Substitutions in a nanobody against a Streptomyces acyl carrier protein

The surface this nanobody covers on its target, a Streptomyces acyl carrier protein, is largely helix with an adjoining loop. It combines exposed hydrophobic side chains with small polar and acidic ones.

Target sequence: MEQNEILENILEFLAKMPGWRGEVTADTQVLDTGQLDSLGIITLMSYIEDSLKVSIPESEFRFERFSTPRSIADLVQENSDGPVVA

Starting nanobody: QVQLQESGGGLVQPGGSLRLSCAASGSSISDYVMGWYRQPPGKQREWVATIFRGGRTLYADSVKGRFAISRDNAKNTVYLQMNDLKPEDTAVYYCNAFRRGRHSWGQGTQVTVSS

Every structure and binding outcome here is computed, and none comes from an experiment. Residues are numbered sequentially along each chain, without an antibody numbering scheme.

At the start, the binder's framework residues Y37 and W105 rest against target L39, W47 covers target I42 and F61, and K64 forms a salt bridge with target E58. The binder's CDR2 and CDR3 loops supply the other contacts. Each mutant is built on the running best, initially this starting design, and compared with it.

The first mutant changes T to L at position 50 in CDR2, where threonine lies against target I42. Its predicted affinity is lower than that of the running best. No reliable binding pose emerges, so the cause is uncertain, but leucine's wide, forked end may fit this space poorly.

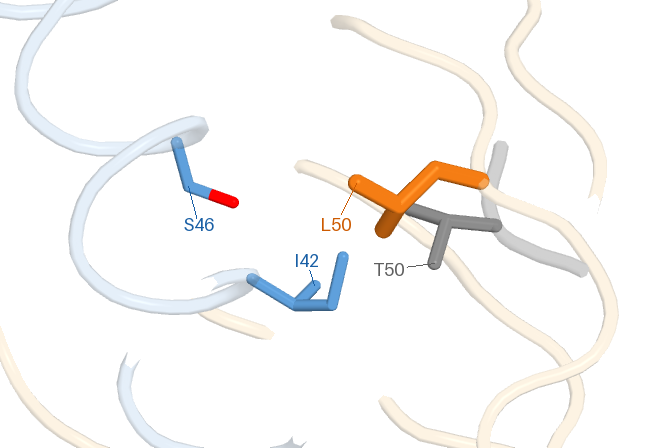
T to L at position 50, with the old side chain gray, the new one orange, and target I42 and S46 blue. These views use one predicted model apiece and draw its polar contacts as dashes; the description keeps to bonds found in a majority of the models.

Nearby in CDR2, F to L at position 52 replaces a ring that contacts target M45 and E49. With leucine in place, the binder is predicted to underperform the running best by a wide margin. The complex cannot be modelled with confidence. Leucine is also hydrophobic, so the ring's size or flat face probably matters.

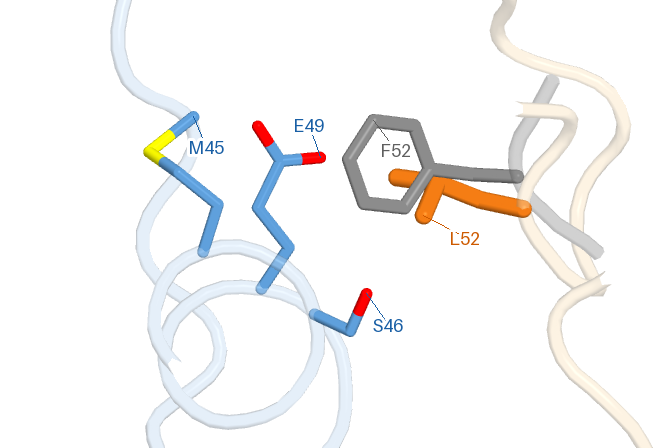
F to L at position 52, beside target M45, S46 and E49.

The substitution R to S at position 53 removes a CDR2 arginine that forms a salt bridge with target D50. Introduced into this binder, it is a predicted improvement and is carried forward. Serine only grazes target D50. An exposed salt bridge may repay little of the cost of desolvating and immobilizing a long, charged side chain.

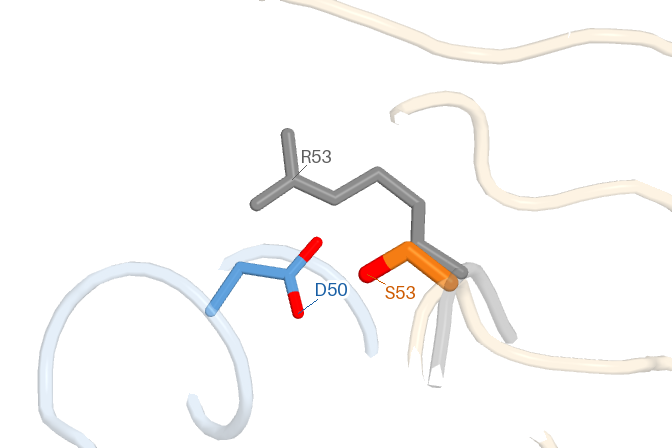
R to S at position 53, near target D50.

In CDR3, N to L at position 96 alters a residue in marginal contact with target L39. The modelled complex is likely looser than with the running best. The mutant has no dependable pose, so contacts cannot explain why a hydrophobic residue fails to help beside a hydrophobic neighbor.

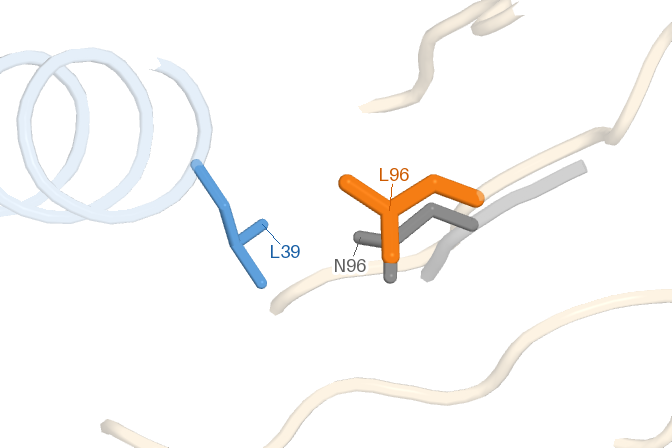
N to L at position 96, next to target L39.

Also in CDR3, H to M at position 103 replaces a histidine that touches target L39 and T43 and hydrogen bonds to the latter. The prediction marks this substitution as affinity-reducing. Methionine still touches target T43 but loses the hydrogen bond and the L39 contact, which plausibly accounts for the decline. Elsewhere, binder F98 gains contact with target Y47, while binder F52 loses target S46.

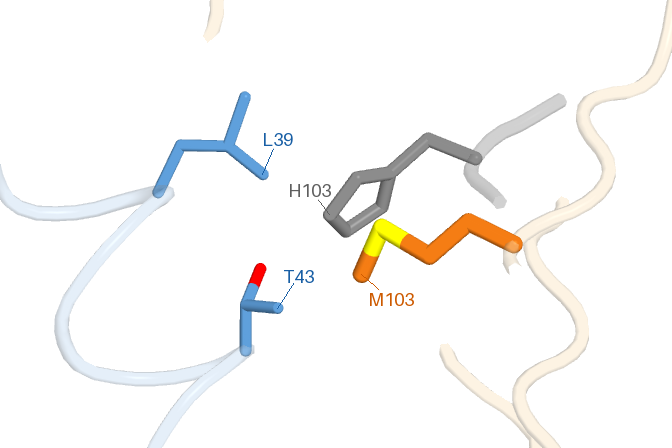
H to M at position 103, with target L39 and T43.

The next mutant combines T to K at position 50, Y to V at position 59 and F to L at position 98. The threonine touches target I42, the CDR2 tyrosine makes a backbone hydrogen bond to target E58, and the CDR3 phenylalanine lies over target T43 and S46. Together, the substitutions are expected to make the binder far inferior to the running best. No convincing pose is found. Burying lysine's charge beside target I42 could be costly, but no single substitution can be blamed.

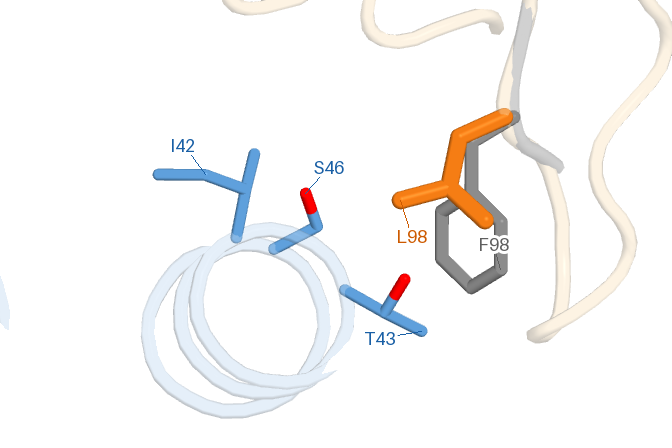
F to L at position 98, with the mutant laid onto the earlier design's pose near target I42, T43 and S46.

In CDR2, R to Y at position 56 replaces an arginine that forms a salt bridge with target E49 and a hydrogen bond to the backbone of target I56. The mutant's computed affinity is much lower than that of the running best. Its placement is unresolved, but tyrosine has no positive charge and probably cannot reproduce that pair of interactions.

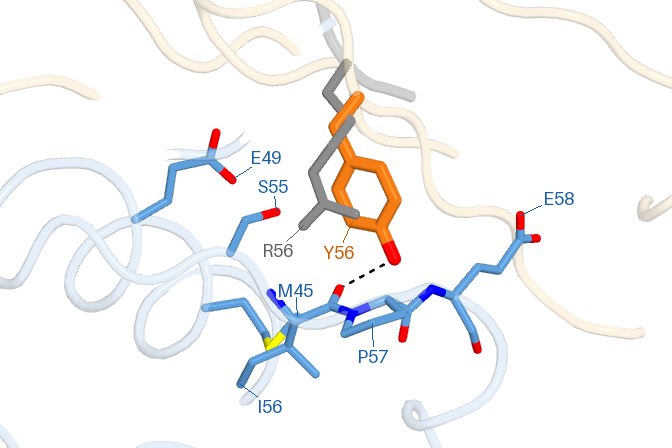
R to Y at position 56, with target residues including E49, S55 and I56.

Another mutant joins R to E at position 56, L to F at position 58 and Y to Q at position 59. The arginine holds target E49 and I56, while the leucine and the tyrosine's backbone meet target E58. With these in place, the binder is predicted to fall far short of the running best. No trustworthy pose results. Glutamate would likely repel target E49, although the other substitutions may contribute.

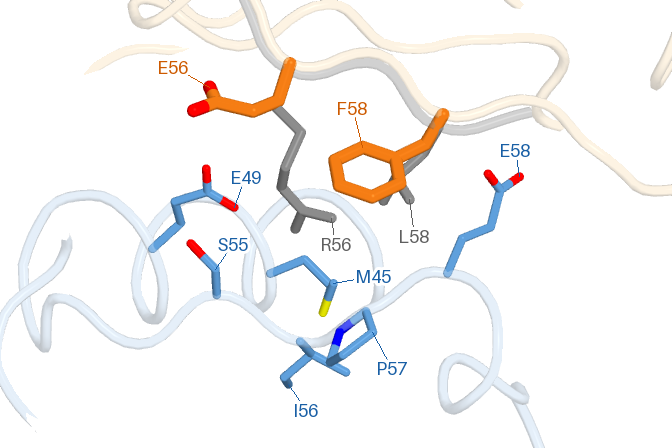
R to E at position 56 and L to F at position 58, laid onto the earlier design's pose near target M45, E49, I56 and E58.

The substitution H to D at position 103 revisits the histidine that touches target L39 and hydrogen bonds to target T43. It is a large predicted setback for binding, and the binder's placement becomes uncertain. Aspartate is short and charged, so it may both miss the hydrogen bond and be poorly tolerated beside the target's leucine.

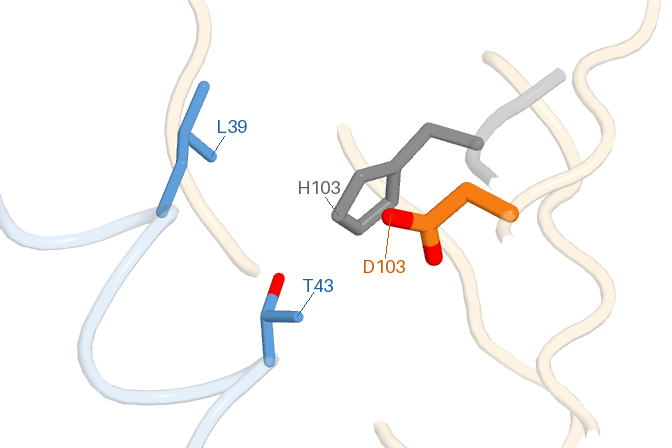
H to D at position 103, beside target L39 and T43.

Next, F to I at position 98 exchanges the ring over target T43 and S46 for a smaller, branched side chain. The modelled complex is likely tighter than with the running best, and isoleucine is kept. It contacts target I42 and S46, while binder L58 gains contact with target F61. Trading a polar partner for a hydrophobic one may let the surfaces settle together better.

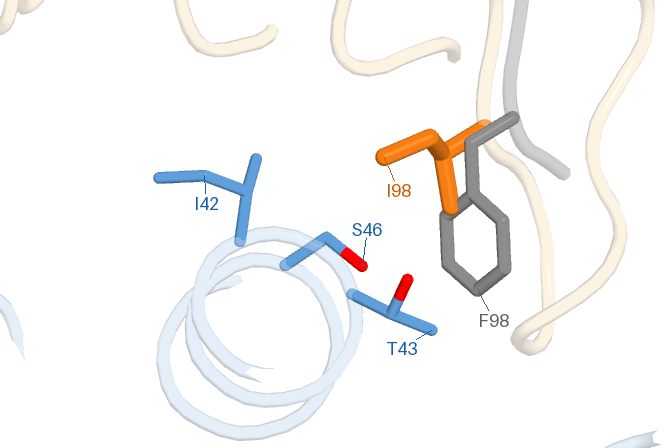
F to I at position 98, with target I42, T43 and S46.

In CDR2, L to I at position 58 changes the branching of a residue that now touches target E58 and F61. The substitution is computed to be roughly affinity-neutral, and leucine stays. Isoleucine keeps the contact with target E58 but loses F61, apparently at little cost in this setting.

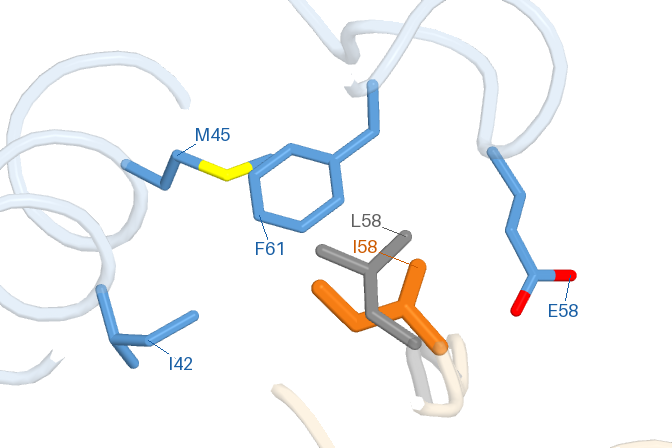
L to I at position 58, among target I42, M45, E58 and F61.

The substitution T to M at position 50 lengthens the side chain facing target I42. It is expected to make the binder superior to the running best and is carried forward. Methionine keeps that contact, while binder W47 loses one with target F63. Since leucine fares poorly here, the gain probably depends on methionine's flexible, unbranched shape as well as its hydrophobicity.

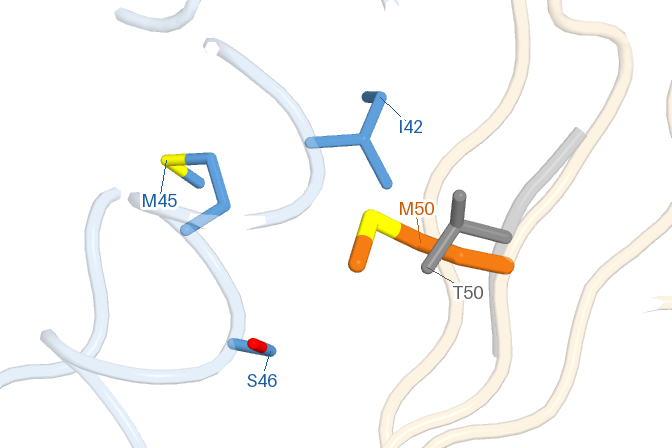
T to M at position 50, near target I42, M45 and S46.

On this new background, L to I at position 58 again replaces the leucine against target E58 and F61. Predicted affinity is lower than that of the running best. Isoleucine retains both partners, so the contacts do not explain the drop.

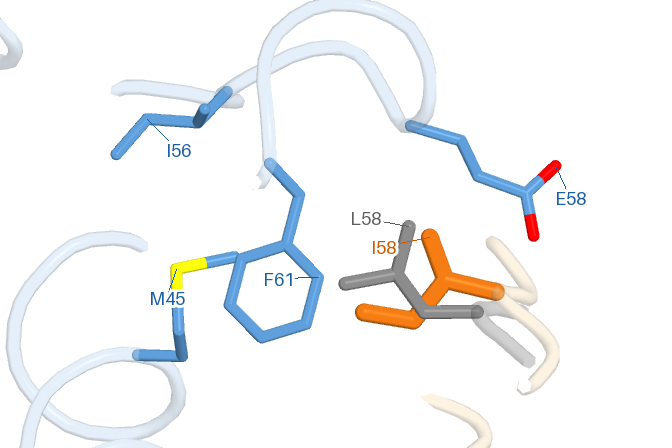
L to I at position 58, with target M45, I56, E58 and F61.

The following mutant carries S to R at position 53, Y to S at position 59 and G to A at position 101. Beforehand, the serine grazes target D50, the tyrosine's backbone hydrogen bonds to target E58, and the CDR3 glycine brushes target F13, P18 and T43. With all three in place, the binder is predicted to outperform the running best, and all are kept.

Binder S59 adds a hydrogen bond to target E58 alongside the backbone one, and binder A101 settles against target F13. The restored arginine only skims target D50, without its original salt bridge, and binder I98 eases away from target S46. The new hydrogen bond and alanine's methyl group are plausible contributors, but neither is tested alone.

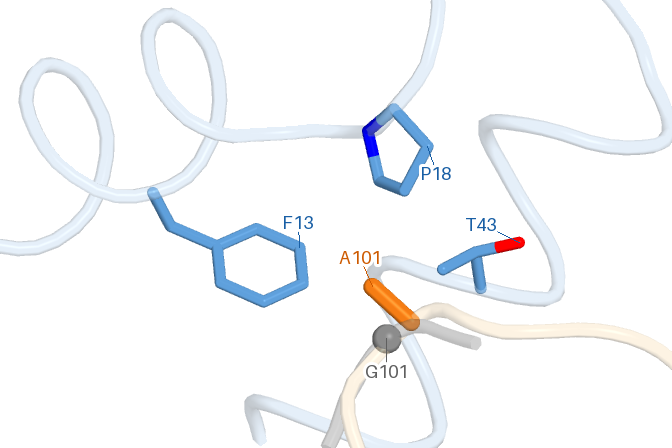
G to A at position 101, near target F13, P18 and T43.

With serine now next door, L to I at position 58 is tried on the leucine that still contacts target E58 and F61. It is predicted to be an essentially neutral change for binding and is not adopted. Both contacts persist, though binder S59 loses its added hydrogen bond, which suggests that this bond alone is not decisive.

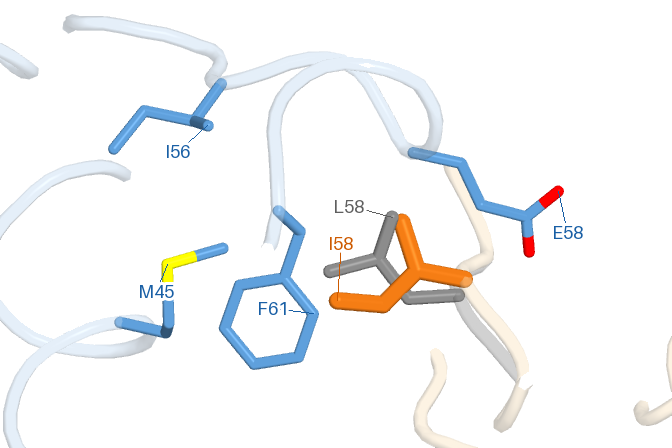
L to I at position 58, beside target M45, I56, E58 and F61.

The substitution R to P at position 53 replaces the arginine that skims target D50. The modelled complex is likely looser than with the running best. Proline makes no lasting contact with the target. Because serine serves well here with very little contact, the penalty may come from proline constraining the CDR2 backbone.

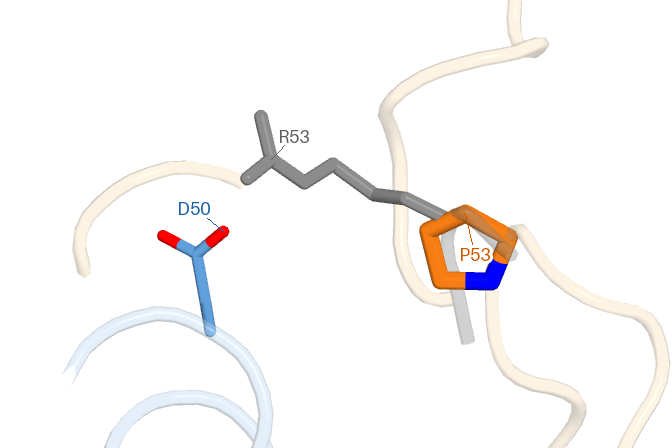
R to P at position 53, with target D50.

Then L to A at position 58 shortens the side chain lying against target E58 and F61. The prediction classes it as strongly affinity-reducing. Alanine still touches both, but binder M50 and F52 each lose contact with target M45. Leucine's bulk, which isoleucine shares, may support this neighboring hydrophobic cluster.

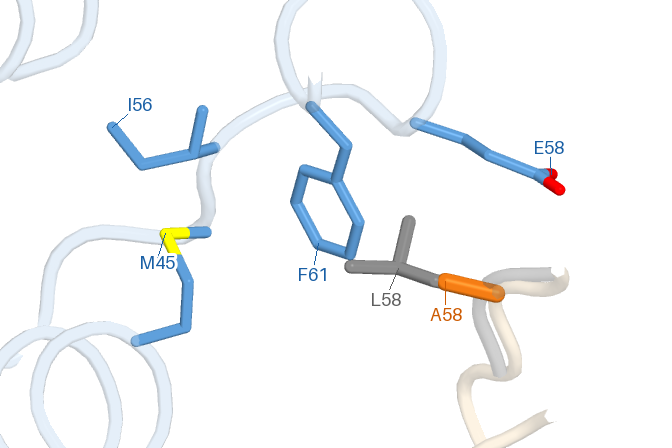
L to A at position 58, among target M45, I56, E58 and F61.

A further mutant combines I to V at position 29 in CDR1 with I to L at position 98 and R to G at position 100 in CDR3. Binder I98 lightly touches target I42 and S46, and the other two have no persistent target contact. The substitutions are expected to leave the binder about on par with the running best, and they are not kept. Valine stays clear of the target, leucine rests on target T43 and S46, and glycine brushes target F13 and T43. Binder M50 loses target M45, so gains and losses may cancel.

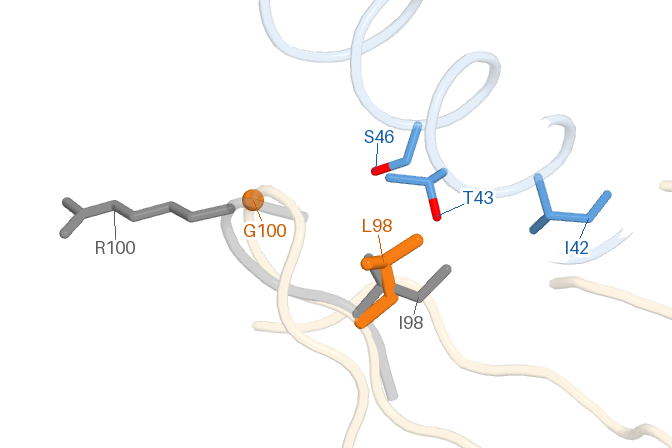
I to L at position 98 and R to G at position 100, near target I42, T43 and S46.

The best design overall differs from the start by T to M at position 50, Y to S at position 59, F to I at position 98 and G to A at position 101, with position 53 back to arginine. Its interface is modelled with confidence, and its predicted binding is far better than that of the starting nanobody.

Final nanobody: QVQLQESGGGLVQPGGSLRLSCAASGSSISDYVMGWYRQPPGKQREWVAMIFRGGRTLSADSVKGRFAISRDNAKNTVYLQMNDLKPEDTAVYYCNAIRRARHSWGQGTQVTVSS

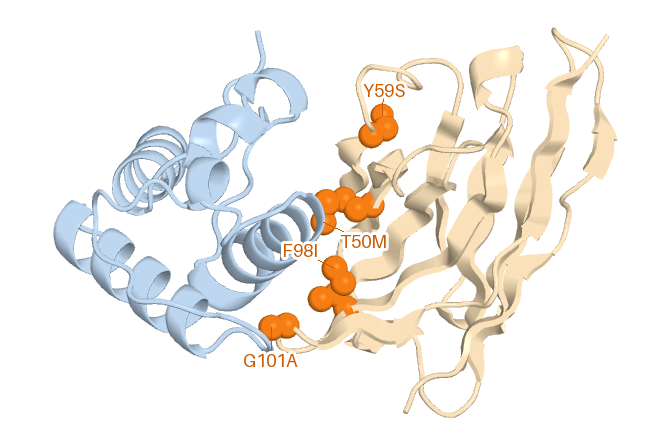
The whole final complex, with the target pale blue, the binder pale orange, and side chains that differ from the start as orange spheres.

Against this target, the predictions favor well-shaped hydrophobic cover for its I42, M45 and F61. Alongside framework W47, the binder does best with flexible methionine at 50, an aromatic ring at 52 and leucine at 58, and isoleucine is preferred to phenylalanine at 98. Around target L39, binder Y37 and W105 are constant though untested contacts, and histidine is favored at 103, where it also hydrogen bonds to target T43.

On the acidic side, the predictions favor binder arginine at 56, linking target E49 to the backbone of target I56, while binder K64, also untested, pairs with target E58. Binder serine at 59 and alanine at 101 add contacts with target E58 and F13 respectively, though their support comes only from a combined mutant. A salt bridge to target D50 appears dispensable.

The predictions disfavor leucine at binder positions 50, 52 and 96, proline at 53, tyrosine at 56, alanine at 58, and methionine or especially aspartate at 103. Isoleucine at 58 is at best neutral, and lysine at 50 and glutamate at 56 are suspect, although each appears only alongside other substitutions.